The target was a DUF3892 domain-containing protein from Oenococcus, with the sequence: MSKWADYLIYAVHYADEPYRKHIAEVHAHKDSGEKVDAEVYSFSKDKVVHDIENANPKITFCTIYHRDGKWYQGEQVIVEMINWEQFIKTERDGTKTDNLGNLPTY

The starting binder was a 118-residue nanobody, with the sequence: QVQLQESGGGLVQPGGSLRLSCAASGFTISTAPLSWVRQAPGEGREWVSSIDPLYTVAYYADSVKGRFTIARDNVKNTLYLLMDSLKSDDTAVYYCARETEYNEYSSWGQGTQVTVSS

Structure prediction before any mutation:
Amino acid sequence: MSKWADYLIYAVHYADEPYRKHIAEVHAHKDSGEKVDAEVYSFSKDKVVHDIENANPKITFCTIYHRDGKWYQGEQVIVEMINWEQFIKTERDGTKTDNLGNLPTY
Amino acid sequence: QVQLQESGGGLVQPGGSLRLSCAASGFTISTAPLSWVRQAPGEGREWVSSIDPLYTVAYYADSVKGRFTIARDNVKNTLYLLMDSLKSDDTAVYYCARETEYNEYSSWGQGTQVTVSS
């Protein structure tokens, strides 16, 4: 099975319920390439930004979706800078929001 | 070394309720995704519900949404499936399963029979 990313984000915790513009934390699995570790990591948004932007070698994140008892690869997570703030997104959209799509919240 | 043992099945009338239990040994249930899967007579296995290792996210098949609830008791190291508003289509052997690779179950219980009489 091909590796999708180093970490696979499956759920998000928003800092600003009910507005859901700012992610505080994510839940992710680590993917070693042949299997996904059972261990679940909770990463702050700042940790995710740091890993994407500053890690050497690069650390990659993607979303994963659960549908009908199966997991499917989502989208690559990127960092977009807007007005000196950094946001995590699956698509550049020019908004001052974090947006990883329709992941479950906790 | 990993063992899963289901219990709590039985015969129930339509509209009734049951609570299934899955006692785990050889691992801590908070360290792995867990699922309920069922198999009706003559049918393939059907996924019912899953819960993430941190028990913050629960997933349900459309056929059971709003009627079934997945839950955990970390002290007893036990997974539950609370079933309400049971229908004859829910008749099956129910298994709990541990997932350690995406879309692959590594361990299964022996199952518990749920029969909903029509």

The site comprised target strands bearing L8, Y10, H27, H29, V40, H66 and W71, and neighbouring loops, including the stretch from D31 to A38. Initially, the binder's CDR2 lay across the strands and reached target P104 and Y106, its CDR3 met target W71, and its framework residue W47 rested against target H66, D68 and G69. Residues are numbered sequentially along each chain, without an antibody numbering scheme.

All structures and effects on binding were computed, and none was tested experimentally. Each mutant was made from the running best and compared with it, and its changes were carried forward only where stated.

The first mutant changed D to W at position 52 in CDR2, where the aspartate lay against target Y10 and hydrogen-bonded to it. This was expected to reduce affinity greatly, and no reliable binding pose emerged. The indole was probably too bulky for the space and could not accept a hydrogen bond as the carboxylate could.

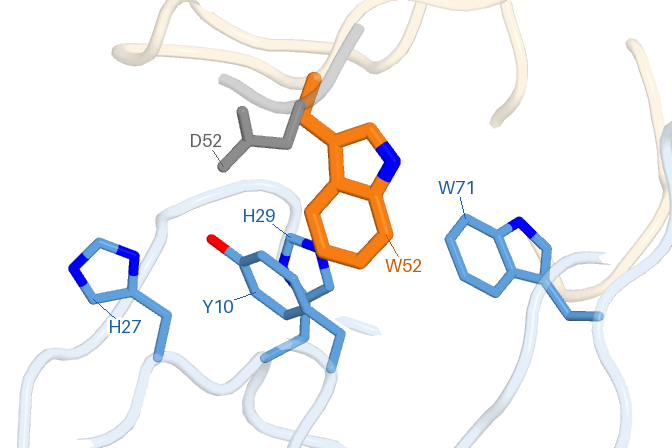
D to W at position 52, with the old side chain in gray, the new one in orange, and target Y10, H27, H29 and W71 in blue. In every panel, a dashed line is a polar contact in that particular model; some don't hold up in repeat predictions, and the text doesn't count them.

In CDR3, E to I at position 101 replaced a glutamate that only grazed target K35. The change was expected to enhance affinity and entered the running best. The isoleucine packed against target L8, H29 and A38, while binder Y102 left target L8 and V36 for M1 and a hydrogen bond with D31. A nonpolar side chain presumably suited this largely hydrophobic patch better than a charged one.

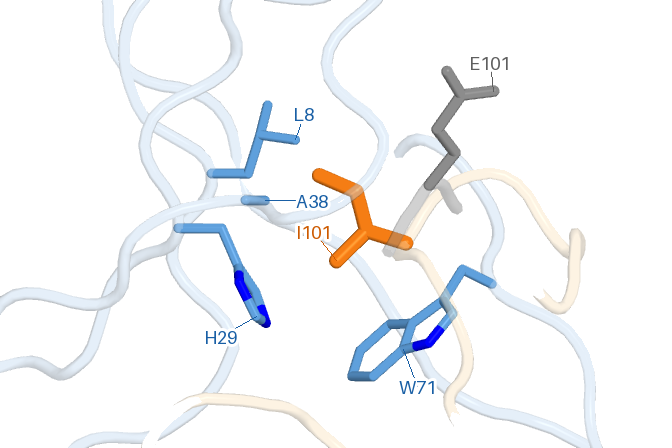
E to I at position 101 near target L8, H29, A38 and W71, with the old binder overlaid on the new pose.

V to L at position 57 lengthened a CDR2 side chain that rested on target P104. Reduced affinity was expected. Leucine kept that contact and also reached target Y10, so the contacts alone did not explain the loss, although its shape may have fitted less comfortably.

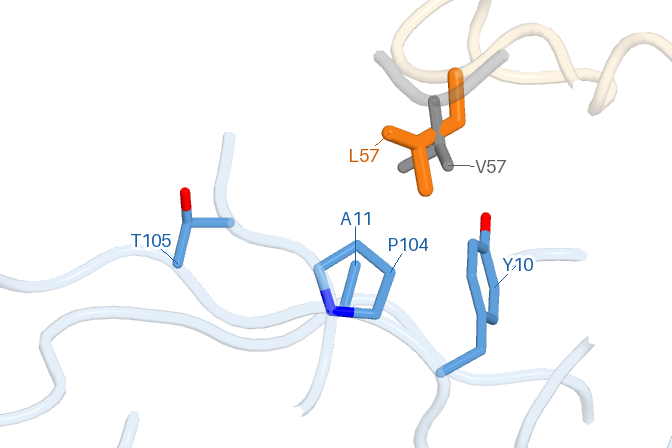
V to L at position 57, beside target Y10, A11, P104 and T105.

Y to F at position 59 removed the hydroxyl from a CDR2 ring lying against target H66 and W71. Affinity was expected to stay about the same. Phenylalanine retained these neighbours and touched target P104, though binder N103 lost its packing on target W71. The hydroxyl therefore seemed dispensable.

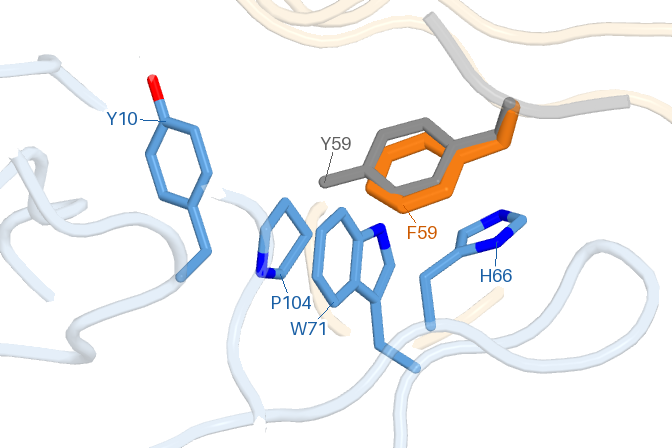
Y to F at position 59, with target Y10, H66, W71 and P104.

Another mutant at the valine facing target P104 carried V to D at position 57. It was expected to reduce affinity sharply, and the complex could not be modelled with confidence. Stripping water from a carboxylate to place it against a proline ring was probably costly.

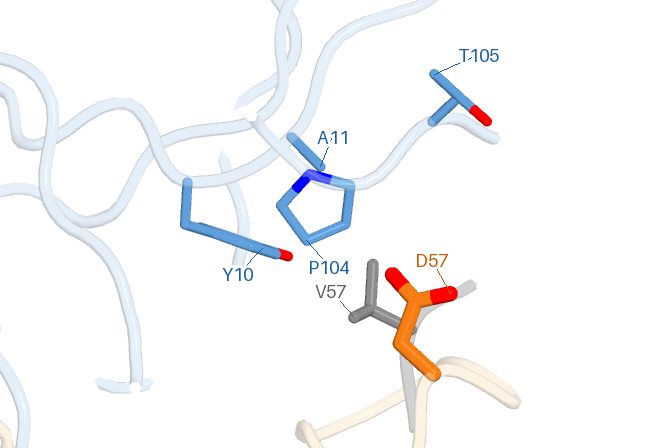
V to D at position 57, beside target Y10, A11, P104 and T105.

T to D at position 56 altered a CDR2 threonine that hydrogen-bonded to target H27 and packed against H27 and Y106. A large reduction in affinity was expected. No dependable pose was obtained, but a carboxylate may have been a poor substitute for a neutral hydroxyl, which can both donate and accept hydrogen bonds.

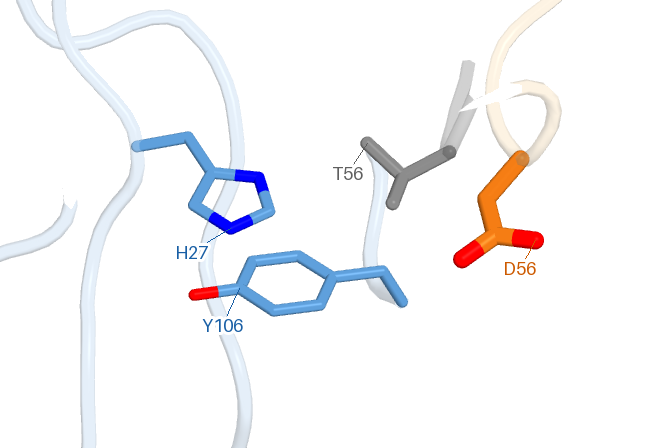
T to D at position 56, with target H27 and Y106.

T to G at position 56 removed the same side chain from its place beside target H27 and Y106. This too was expected to reduce affinity greatly, and it left the pose uncertain. Since glycine is uncharged, the loss of the hydroxyl offered a likely common explanation, perhaps compounded here by a more flexible loop.

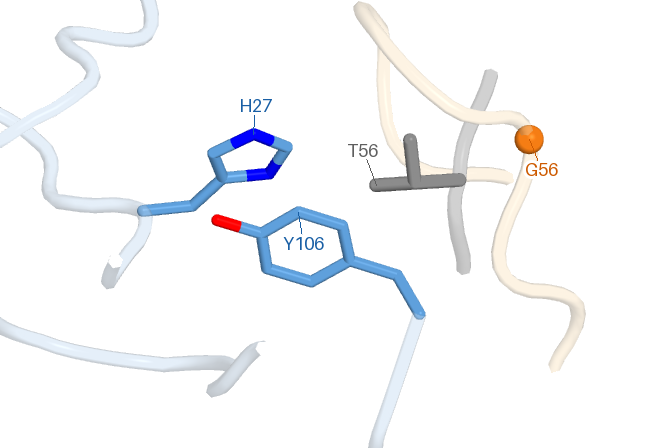
T to G at position 56, with target H27 and Y106.

Y to H at position 102 concerned a CDR3 tyrosine that touched target M1, W4 and D31, hydrogen-bonding to the last. Little change in affinity was expected. Histidine reproduced these interactions, suggesting that either polar aromatic ring could serve beside the target's loops.

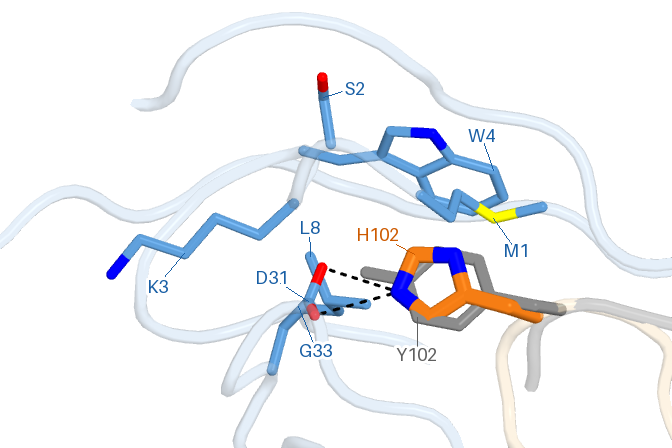
Y to H at position 102, among target residues including M1, W4, D31 and G33.

One mutant combined Y to N at position 59 with N to W at position 103. The tyrosine had rested on target H66 and W71, while the CDR3 asparagine had touched target K70 and W71 and hydrogen-bonded to the W71 backbone. Together the changes were expected to reduce affinity severely, and no convincing pose remained. Lost aromatic packing or crowding by the tryptophan could have been responsible, but the effects could not be separated.

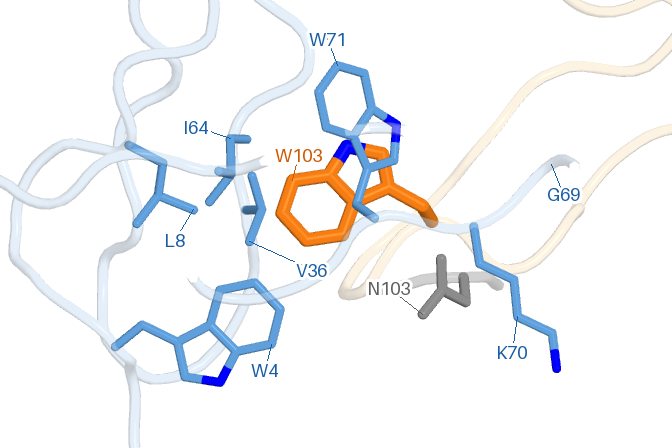
N to W at position 103, among target residues including I64, G69, K70 and W71.

P to R at position 53 was paired with I to L at position 101. The CDR2 proline had contacted target V40, and the isoleucine target L8, H29 and A38. The pair was expected to reduce affinity. Both new residues kept those partners, and binder T100 reached target K35, but binder E99 lost its hydrogen bond to target W71. A less rigid CDR2 or a shifted CDR3 might have accounted for the result.

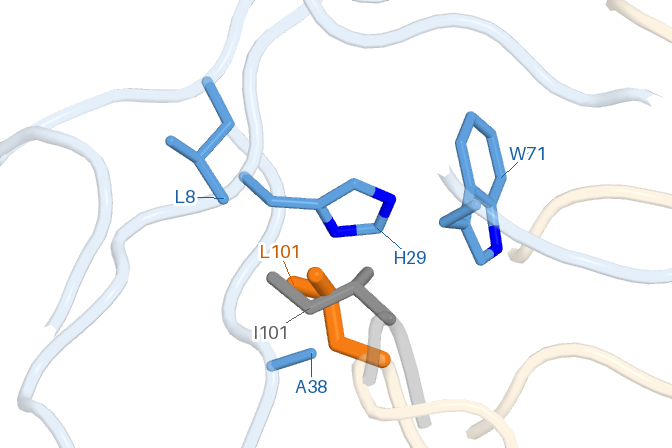
I to L at position 101, with target L8, H29, A38 and W71.

D to L at position 52 put a nonpolar side chain in place of the aspartate bonded to target Y10. This mutant was expected to reduce affinity. Leucine packed against target Y10 and W71, and the backbone of binder P53 formed a hydrogen bond to Y10. However, binder T56 lost its bond to target H27 and its contact with Y106, and binder Y59 parted from target W71. Aspartate thus probably helped to seat CDR2 as a whole.

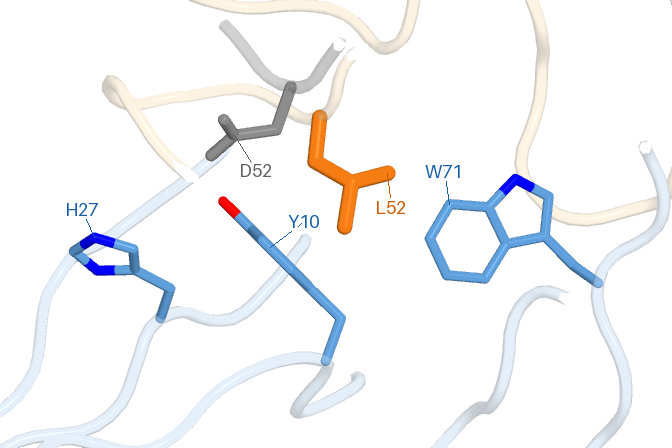
D to L at position 52, with target Y10, H27 and W71.

Y to G at position 55 and A to R at position 58 jointly altered CDR2 residues that had no persistent contact with the target. Enhanced affinity was expected, and both changes joined the running best. Neither new residue engaged the target steadily, but binder Y102 moved from target W4 to G33 and E34, hydrogen-bonding to the G33 backbone. The benefit may have been indirect, through loop conformation or overall charge, and could not be assigned to either change alone.

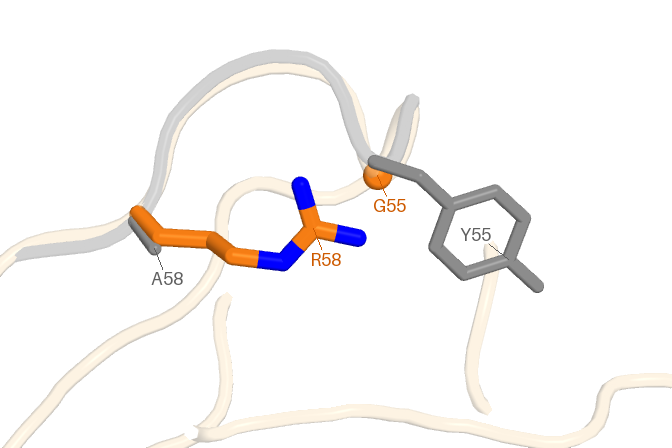
Y to G at position 55 and A to R at position 58, with no target residue near enough to be drawn.

R to K at position 98 exchanged a CDR3 arginine that lay against target D37 in a salt bridge. The expected affinity was essentially unchanged. Lysine preserved the bridge, as its positive charge would suggest, while binder Y102 lost its packing against target G33.

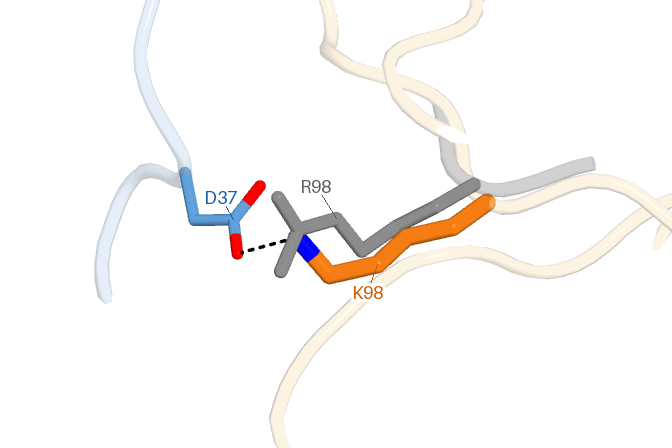
R to K at position 98, beside target D37.

E to R at position 99 reversed the charge of a CDR3 residue hydrogen-bonded to target W71. It was expected neither to enhance nor to reduce affinity appreciably. Arginine bonded instead to the backbone of target G69, binder P33 met target H29, and binder Y102 traded interactions with target G33, E34 and K35 for contact with W4. The gains and losses apparently balanced.

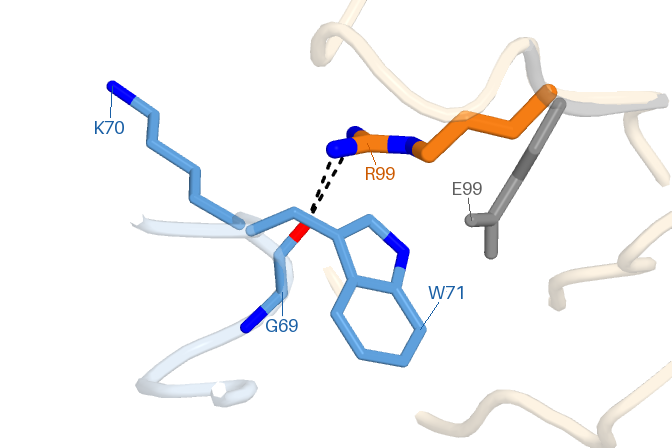
E to R at position 99, with target G69, K70 and W71.

A to I at position 32 accompanied R to E at position 98. The CDR1 alanine had only brushed target D37, the arginine's salt-bridge partner. Affinity was expected to remain similar. The isoleucine stayed peripheral, and the glutamate brought a like charge close to D37. New hydrogen bonds, from binder E99 to target H66 and from binder Y105 to the target G69 backbone, may have offset the lost bridge.

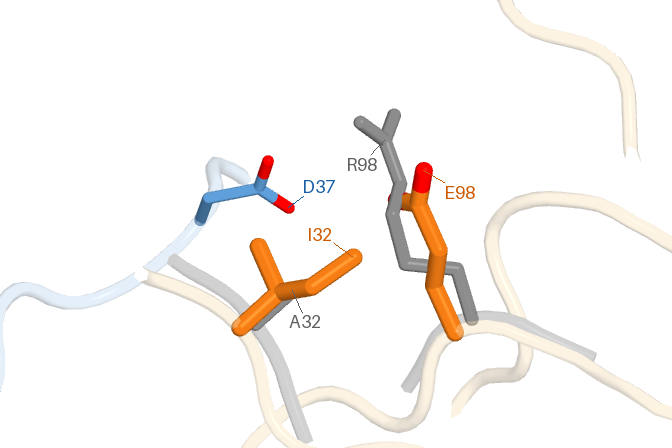
R to E at position 98 and A to I at position 32, with target D37.

P to I at position 33 replaced a CDR1 proline in marginal contact with target H29. This was expected to enhance affinity, and the mutant became the running best. Isoleucine packed against target H29 and W71, and hydrogen bonds formed between binder T31 and target D37 and between binder E99 and target H66. The larger aliphatic side chain probably filled space beside the aromatic rings that proline had left open.

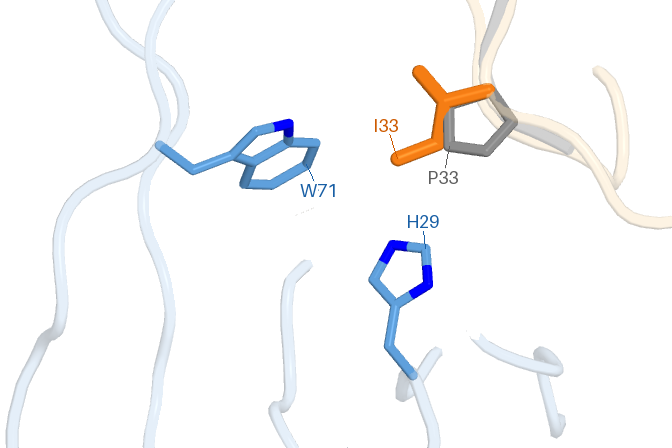
P to I at position 33, with target H29 and W71.

L to V at position 54 was combined with N to G at position 103. The CDR2 leucine had touched target H27 and V40, and the asparagine target K70 and W71, with a hydrogen bond to the W71 backbone. No clear shift in affinity was expected. Valine retained only V40, glycine made no lasting contact, and binder Y102 exchanged packing on target G33, E34 and K35 for W4. The contacts did not explain why these losses were tolerated.

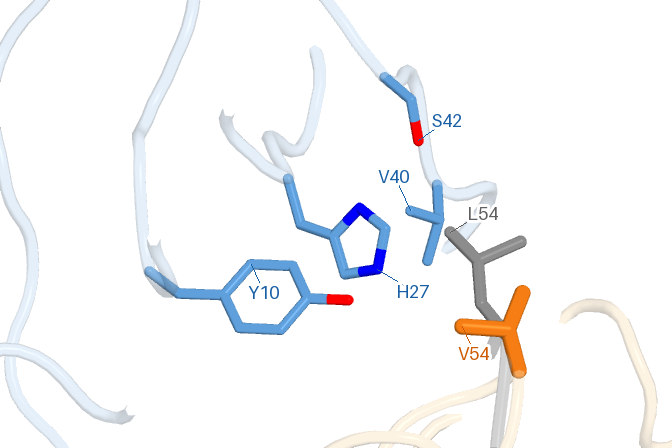
L to V at position 54, with target Y10, H27, V40 and S42.

T to S at position 56 removed a methyl group from the threonine hydrogen-bonded to target H27. This mutant was expected to bind about as well as the running best. Serine kept the bond and touched target Y106, supporting the inference that a small hydroxyl-bearing side chain mattered here.

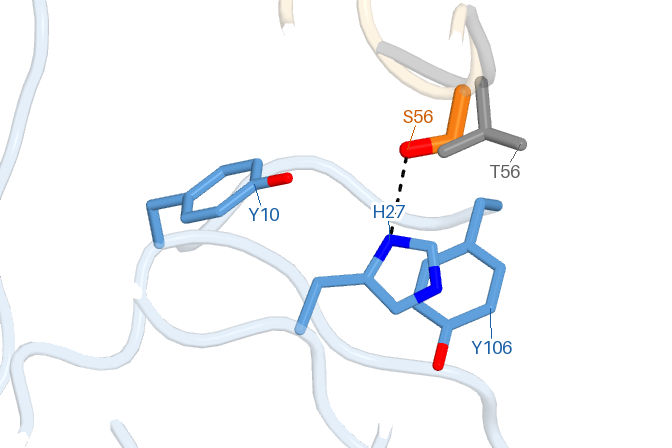
T to S at position 56, with target Y10, H27 and Y106.

The best design overall carried E to I at position 101, Y to G at position 55, A to R at position 58 and P to I at position 33. Together these were expected to enhance affinity greatly over the starting binder, and the interface was modelled with confidence. Its sequence was: QVQLQESGGGLVQPGGSLRLSCAASGFTISTAILSWVRQAPGEGREWVSSIDPLGTVRYYADSVKGRFTIARDNVKNTLYLLMDSLKSDDTAVYYCARETIYNEYSSWGQGTQVTVSS

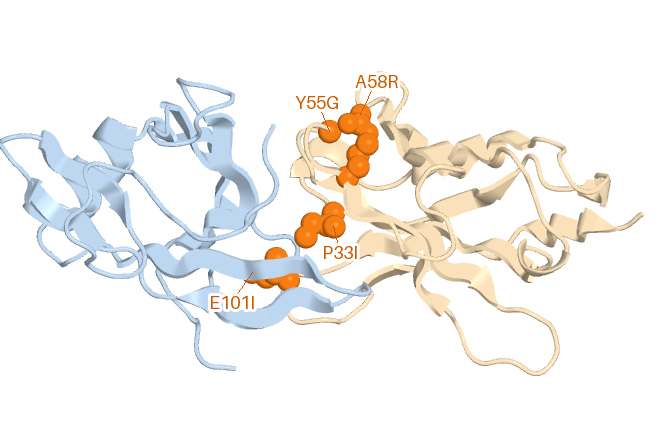
The whole final complex, with the target in pale blue, the binder in pale orange, and side chains that differ from the start as orange spheres.

Overall, the predictions favored a binder with branched hydrophobic side chains, here isoleucines, at positions 33 and 101, covering the target surface around H29 and W71. In CDR2 they favored compact residues: aspartate at 52 to bond with target Y10, threonine or serine at 56 to bond with target H27, and valine at 57 against target P104. Glycine at 55 and arginine at 58 were favored as a pair, despite lacking steady contacts. Tyrosine or phenylalanine served at 59, and tyrosine or histidine at 102, while the charges at 98 and 99 appeared less constrained.

The changes to avoid, by the same predictions, were tryptophan or leucine at 52, aspartate or glycine at 56, and aspartate or leucine at 57, along with the pairings of asparagine at 59 with tryptophan at 103 and of arginine at 53 with leucine at 101. Added hydrophobic contact was thus expected to enhance affinity where CDR1 and CDR3 had scarcely reached the target, but to reduce it where it replaced the compact, already engaged side chains at 52 and 57.